# Mutations at the interface of a minibinder and a bacterial STAS domain protein

Target, a bacterial STAS domain-containing protein: MTGSSIFTLVLTGDTSVKSAQDLLGRLKEAVAGQDAIALDTSEIAQADVTTVQTLLAARRKAEALGKSLTLKGPPGPKLQAVLEGAGFLNPAQPTARFWTEHI

Starting design, an 88-residue minibinder: SSEEEKEELRRELERLRARIAAEVARVEGRDPRGATLLKVLVSWIDWVVATEDEVEELRRELEKLERLFEAFLRGRDPGEIRIELQAL

Structure prediction before any mutation:
């Protein structure tokens, strides 16, 4: 038996500003209830900069609680496009590793 | 009241948003890195208004965003401002 239990949270549909409050609520609930979370972003249909902000807020919450929040696989295509276009993948950015170090 | 204070802070954030958006229009053709930063600041305001429901958090975000926009107007490098914005 090689691993700890990791809860996979699949994100789908619209994750842009209109959905930000609901998405943040889902993420905070998952972080409160799980020690390790992997986010699957492959099926996100709409993303913008607020998607990135929401995921980073969840990461901060997990870190504050000593919990693990990671990506399951690479960012989905919609999220990847936002990360590239807004410069979040620049290695000088404090959170760049969150997007590139995935499971 | 707390609700009145939150609404006032949201209105201040919207006013700041409008100033930043106007600056995007002024610089977009000649400062692509600056325009990109300013668009990120606009989105950050939209996120704060949509998600924050506490006076202390709204005030902290407003003050931070005001400081970063003023730094941009005074000529600080957009890359440094971006790093500061994300140092949470």
């Amino acid at each position: 038996m090689t691993g700890s239990s990791i809860f996979t949270l699949v994100l789908t549909g619209d994750t842009s500003v209109k959905s930000a409050q609901d998405l943040l609520g889902r993420l905070k609930e998952a972080v409160a209830g799980q020690d390790a979370i992997a986010l699957d972003t492959s099926e996100i249909a709409q993303a913008d900069v607020t998607t990135v902000q929401t995921l980073l807020a969840a990461r901060r919450k997990a870190e504050a609680l000593g919990k693990s929040l990671t990506l399951k696989g690479p960012p989905g295509p919609k999220l990847q496009a936002v990360l590239e276009g807004a410069g979040f993948l620049n290695p000088a950015q404090p959170t760049a590793r969150f997007w590139t170090e995935h499971i | 009241s707390s609700e009145e204070e939150k609404e006032e802070l949201r209105r201040e954030l919207e006013r700041l948003r409008a100033r930043i958006a106007a600056e995007v229009a002024r610089v977009e053709g000649r400062d692509p890195r600056g325009a990109t930063l300013l668009k990120v600041l606009v989105s950050w305001i939209d996120w704060v208004v949509a998600t924050e429901d506490e006076v202390e958090e709204l005030r902290r975000e407003l003050e931070k965003l005001e400081r970063l926009f003023e730094a941009f107007l005074r000529g600080r490098d957009p890359g440094e401002i971006r790093i500061e914005l994300q140092a949470l």

The site on the target has two parts. One is a helical surface that includes A20, Q21, L24, V49, T50, Q53 and T54, and it faces helix 2 of the binder. The other runs from the helical residues G85 and A86 into a loop bearing F88, A92, Q93, P94 and T95, and it mainly faces binder helix 4. Every structure and binding effect described here is predicted by computation rather than measured. Each mutant is built on, and compared with, the best design so far, called the current lead.

## T51M and L88Y

T51M and L88Y on the binder send predicted binding far below that of the starting design. Binder T51 originally rests against target A20 and L24, and binder L88 against target R60. The mutant cannot be placed reliably on the target. Methionine may crowd the helical surface, but its effect cannot be separated from that of the tyrosine.

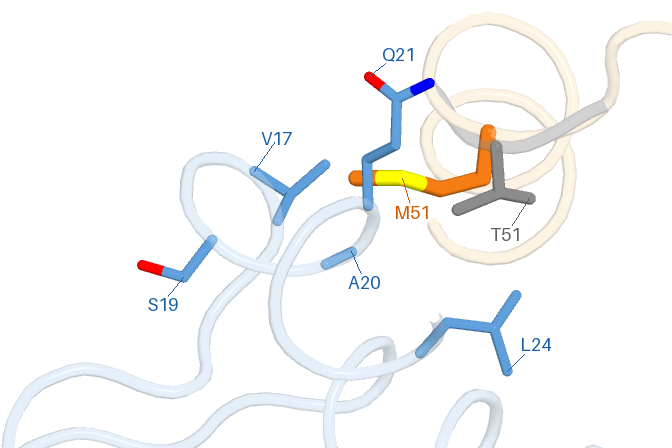
T51M is overlaid on the earlier design's pose near target A20, Q21 and L24, with the old side chain gray, the new one orange and target residues blue. Here and below, any dashes link polar atoms that lie close in one sampled model; a bond that most other predictions lack is treated as absent in the text.

## R82Q

The R82Q mutant's predicted affinity for the target increases. Arginine and glutamine at this helix 4 position both hydrogen-bond to the backbone of target A86, and in the mutant the neighbouring binder residue I83 gains contact with target A92. A shorter, neutral side chain may let the helix settle against the loop while preserving the bond. This mutant becomes the current lead.

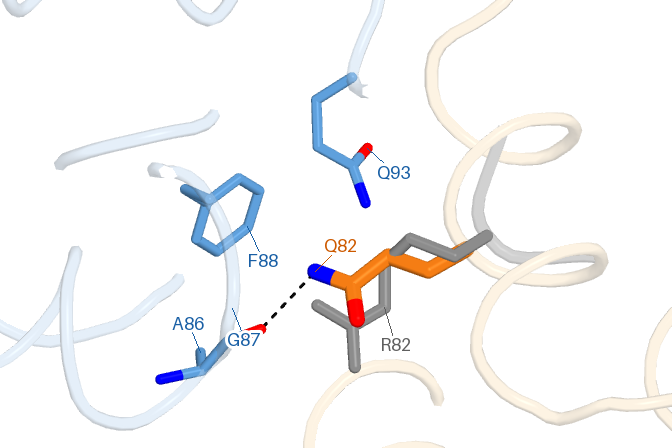
R82Q is shown with target A86, G87, F88 and Q93.

## A50F

In the presence of A50F, modelled binding appears diminished. Binder A50, on helix 2, only grazes target Q21, and with phenylalanine there the binding geometry becomes uncertain. A large nonpolar ring probably finds no pocket beside this polar residue.

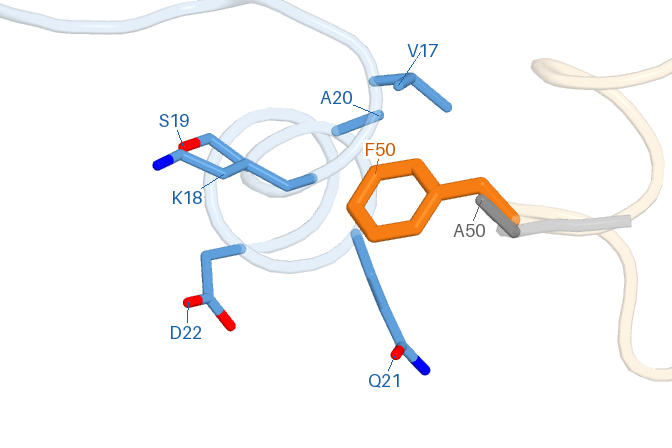
A50F is overlaid on the earlier design's pose beside target V17 through D22.

## T51Y and I83T

Swap in T51Y and I83T, and the design ends up a weaker predicted binder. In the current lead, T51 meets target A20 and L24, while I83 lies along target A92, Q93 and P94. No dependable arrangement emerges for the mutant. A larger residue at binder position 51 again accompanies a loss, which suggests limited room, although the second mutation could be responsible in each case.

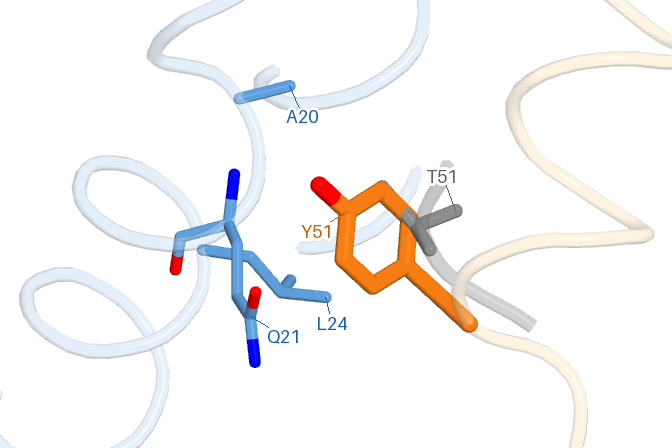
T51Y is shown with target A20, Q21 and L24.

## W47T

With W47T in place, the binder is predicted to underperform the current lead. The tryptophan on helix 2 covers target T50, Q53, T54 and A57 and hydrogen-bonds to T54. Threonine forms hydrogen bonds to target T50 and Q53 but packs only against T50. Elsewhere, the backbone of binder A50 gains a bond to target Q21, and binder Q86 loses contact with target P94. The new polar interactions apparently do not make up for the ring's broad coverage.

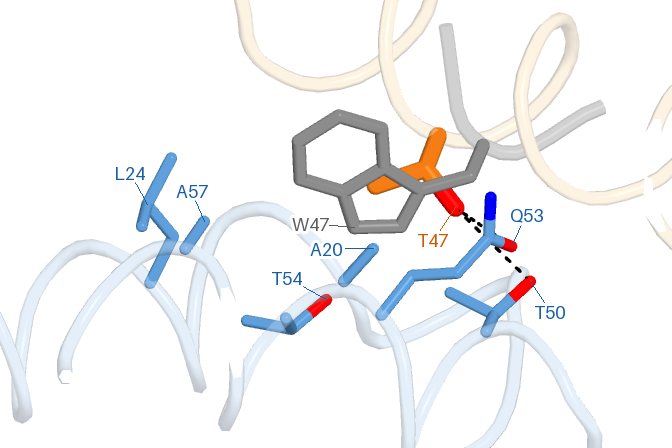
W47T is shown with target T50, Q53, T54 and A57.

## S43W and Q86L

S43W and Q86L, applied together, yield a far looser predicted binder. Binder S43, on helix 2, sits against target V49. Binder Q86, on helix 4, touches target F88 and P94 and hydrogen-bonds to Q93 and T95. The mutant has no well-defined position on the target. Leucine cannot make the amide's hydrogen bonds, and tryptophan may be too large for the space serine occupies, so either could contribute.

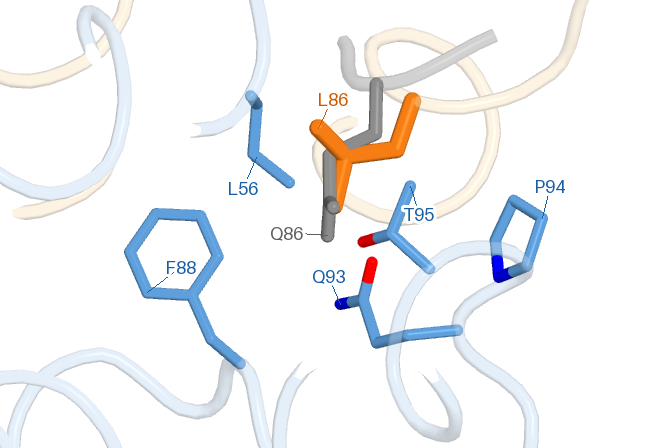
Q86L is shown with target F88, Q93, P94 and T95.

## W47K and I83Q

W47K and I83Q on the binder bring computed binding down sharply from the current lead. They remove the ring covering target T50, Q53, T54 and A57, along with the isoleucine against target A92 to P94. The new contacts cannot be assigned with confidence. Flexible polar side chains plausibly make poor substitutes for these packing surfaces, though the share of each is unknown.

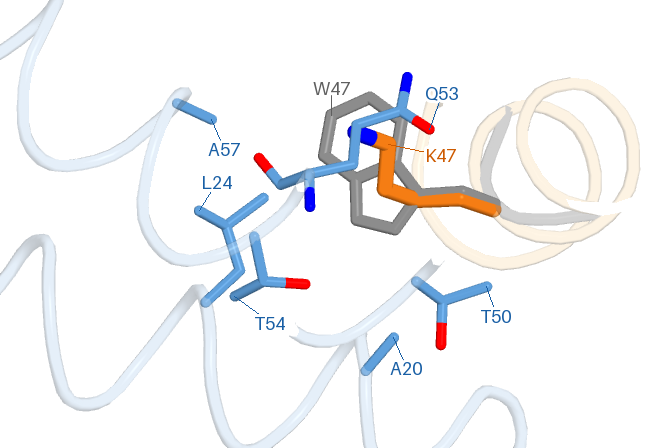
W47K is overlaid on the earlier design's pose near target T50, Q53, T54 and A57.

## T36W

The T36W mutant's predicted affinity decreases greatly. Binder T36, on helix 2, just brushes target G85 and A86, and the tryptophan mutant finds no convincing fit. These small target residues present mostly backbone, so the light contact may mark a narrow gap that an indole ring cannot enter.

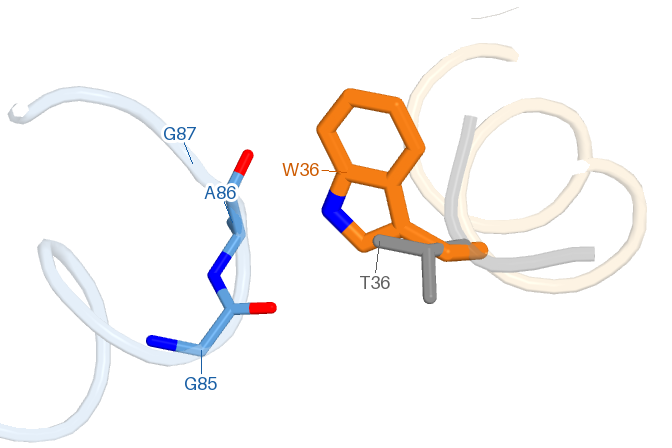
T36W is shown with target G85, A86 and G87.

## T36Y

In the presence of T36Y, computed binding appears severely diminished. The threonine's slight contact with target G85 and A86 again gives way to an uncertain complex. Tyrosine retains a hydroxyl group yet fares like tryptophan, which points to aromatic bulk as the shared difficulty.

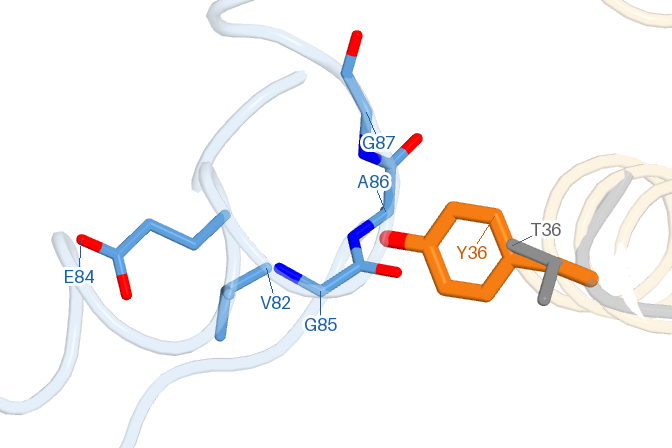
T36Y is overlaid on the earlier design's pose near target E84, G85, A86 and G87.

## Q86R

Swap in Q86R, and the design is expected to end up a much weaker binder. The glutamine fits against target F88 and P94 while bonding to Q93 and T95, whereas the arginine mutant cannot be positioned reliably. An amide both donates and accepts hydrogen bonds, but the longer, charged arginine side chain only donates them. This single mutation suggests that the target loop is selective for glutamine's length and bonding pattern.

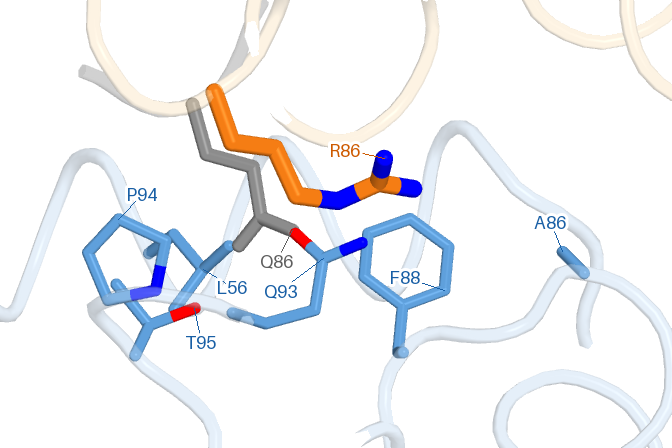
Q86R is shown with target F88, Q93, P94 and T95.

## L88G

With L88G in place, the binder is predicted to outbind the current lead by a wide margin. The binder's terminal leucine, which touches target R60 in the starting design, has no persistent contact in the current lead, and glycine has none either. The gains lie elsewhere, as binder T36 settles onto target A86 and binder Q82 onto target Q93. Removing an unengaged hydrophobic side chain may ease the overall fit, but the local contacts do not explain so large an effect. L88G joins R82Q in the current lead.

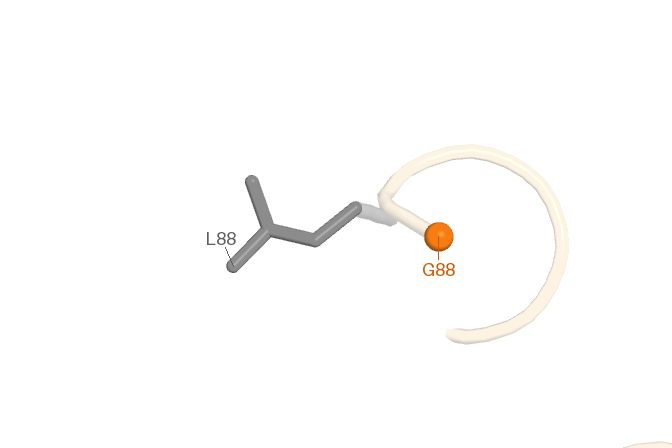
L88G is shown with no target residue near enough to be drawn.

## W47H and I83A

W47H and I83A, applied to this binder, yield a tighter predicted complex. Histidine gives up tryptophan's packing against target T54 and A57, but keeps that against T50 and Q53, as well as the hydrogen bond to T54. On helix 4, the isoleucine's packing along the target loop is replaced by a bond from the A83 backbone to target Q93. The backbone of binder G79 also bonds to Q93, and binder Q86 gains a bond to the backbone of target T95.

Histidine seems to preserve the part of tryptophan's role that threonine does not, while alanine may allow a closer approach to the loop. Neither mutation is tested alone, and both are carried into the current lead.

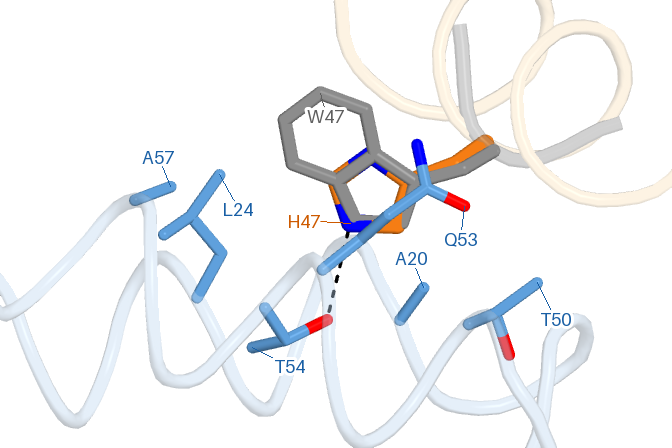
W47H is shown with target T50, Q53, T54 and A57.

## W44R

W44R on the binder lowers predicted binding relative to the current lead. Binder W44, on helix 2, spans both parts of the site, lying against target Q53 and F88 with a backbone hydrogen bond to Q53. Arginine retains only the packing against Q53 and brings a positive charge close to target R60. Binder H47 gains a bond to the backbone of target T54, but binder Q86 loses its bond to the backbone of target T95. Charge repulsion and lost aromatic contact are both likely contributors.

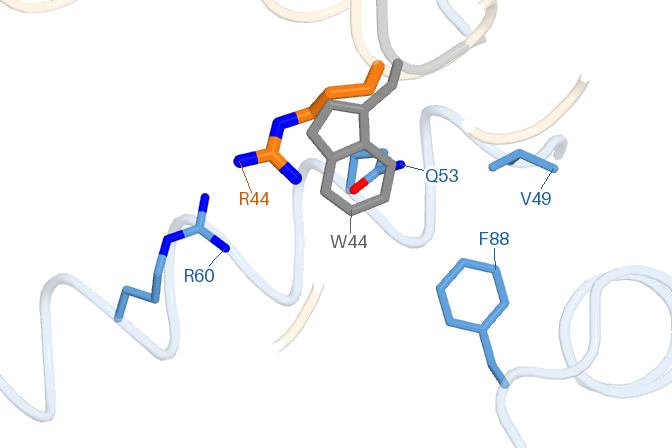
W44R is shown with target V49, Q53, R60 and F88.

## Q82Y and Q86D

The computed affinity of the mutant carrying Q82Y and Q86D decreases steeply. In the current lead, Q82 bonds to the backbone of target A86 and leans on Q93, while Q86 engages target F88, Q93, P94 and T95. Without these glutamines, the binder's placement is unresolved. Tyrosine is probably ill-shaped for the backbone bond, and aspartate is shorter than glutamine and lacks its donor group, but the two effects are confounded.

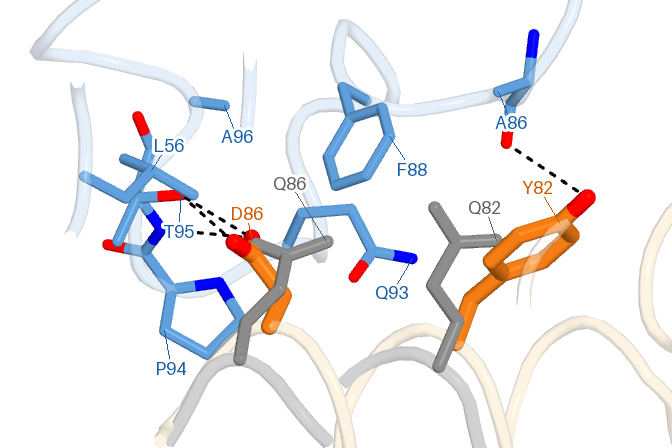
Q82Y and Q86D are shown with target A86, F88, Q93, P94 and T95.

## G79Y and Q82N

In the presence of G79Y and Q82N, modelled binding appears greatly diminished. Binder Y79 keeps the backbone hydrogen bond to target Q93, and binder N82 still bonds to the backbone of target A86. However, neither N82 nor binder Q86 now packs against target Q93. The added ring or the shortened amide may loosen the fit of helix 4 around that residue, even though the hydrogen bonds survive.

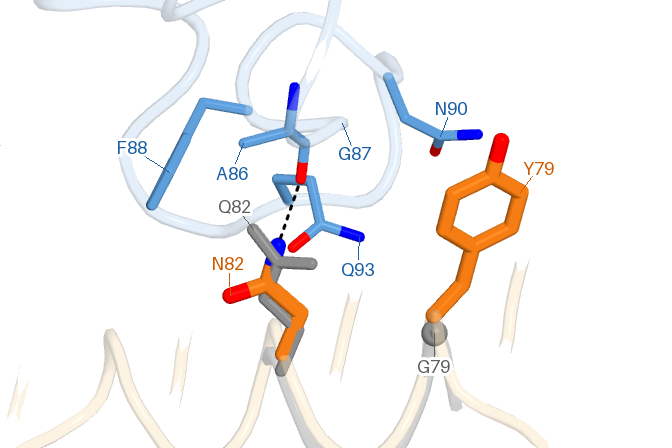
G79Y and Q82N are shown with target A86, G87, F88, N90 and Q93.

## Q82Y and Q86Y

Swap in Q82Y and Q86Y, and the design ends up a far weaker predicted binder. The amides that bond to target A86, Q93 and T95 are both removed, and no trustworthy complex results. Aromatic rings might seem suitable neighbours for target F88 and P94, but they probably cannot reproduce the glutamines' polar geometry. The loss cannot be assigned to either mutation alone.

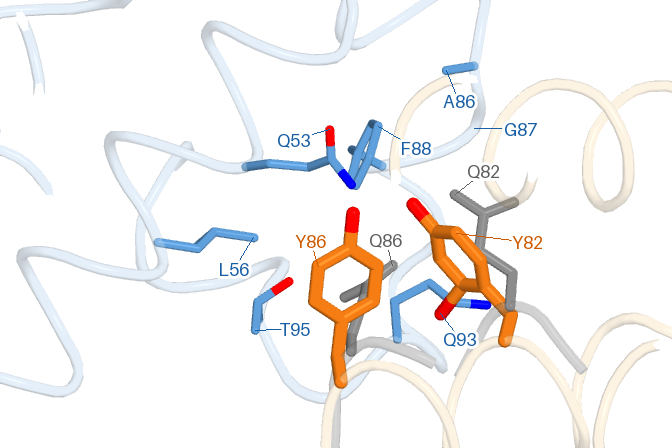
Q82Y and Q86Y are shown with target A86, F88, Q93 and T95.

## The design carrying W47H, R82Q, I83A and L88G

The best design of the series combines these four mutations. It is predicted to bind far better than the starting design, and its interface is modelled with confidence.

Final sequence: SSEEEKEELRRELERLRARIAAEVARVEGRDPRGATLLKVLVSWIDHVVATEDEVEELRRELEKLERLFEAFLRGRDPGEIQAELQAG

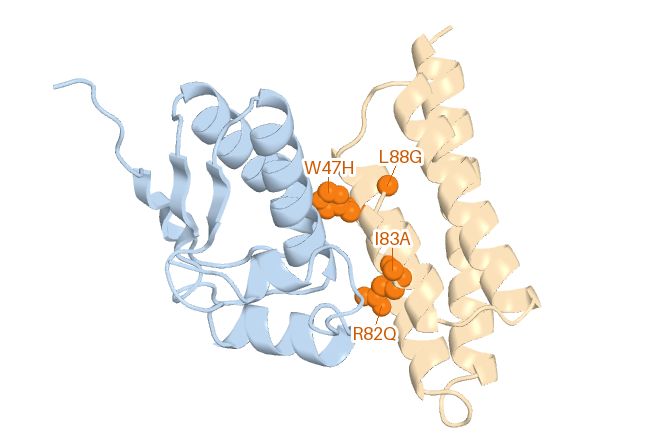
The whole final complex is shown with the target pale blue, the binder pale orange and the side chains that differ from the start as orange spheres.

On binder helix 2, the predictions favor two rings flanked by small residues. W44 bridges target Q53 and F88, and position 47 is best served by a ring that covers target T50 and Q53 while hydrogen-bonding to T54, for which histidine suffices. Around them, binder T36 meets target A86, binder V40 and S43 meet target V49, and binder T51 meets target A20, Q21 and L24.

On helix 4, the predictions favor glutamine at 82 for the backbone of target A86, and glutamine at 86 for target Q93 and T95. The best design also has small residues at 79 and 83, whose backbones bond to target Q93, and glycine is strongly preferred to leucine at the binder's terminus.

The predictions disfavor aromatic bulk at binder positions 36 and 50, threonine at 47, arginine at 44 near target R60, and replacement of Q86. Enlarging binder positions 43, 51 or 79 also looks unfavorable, although that evidence comes only from double mutants.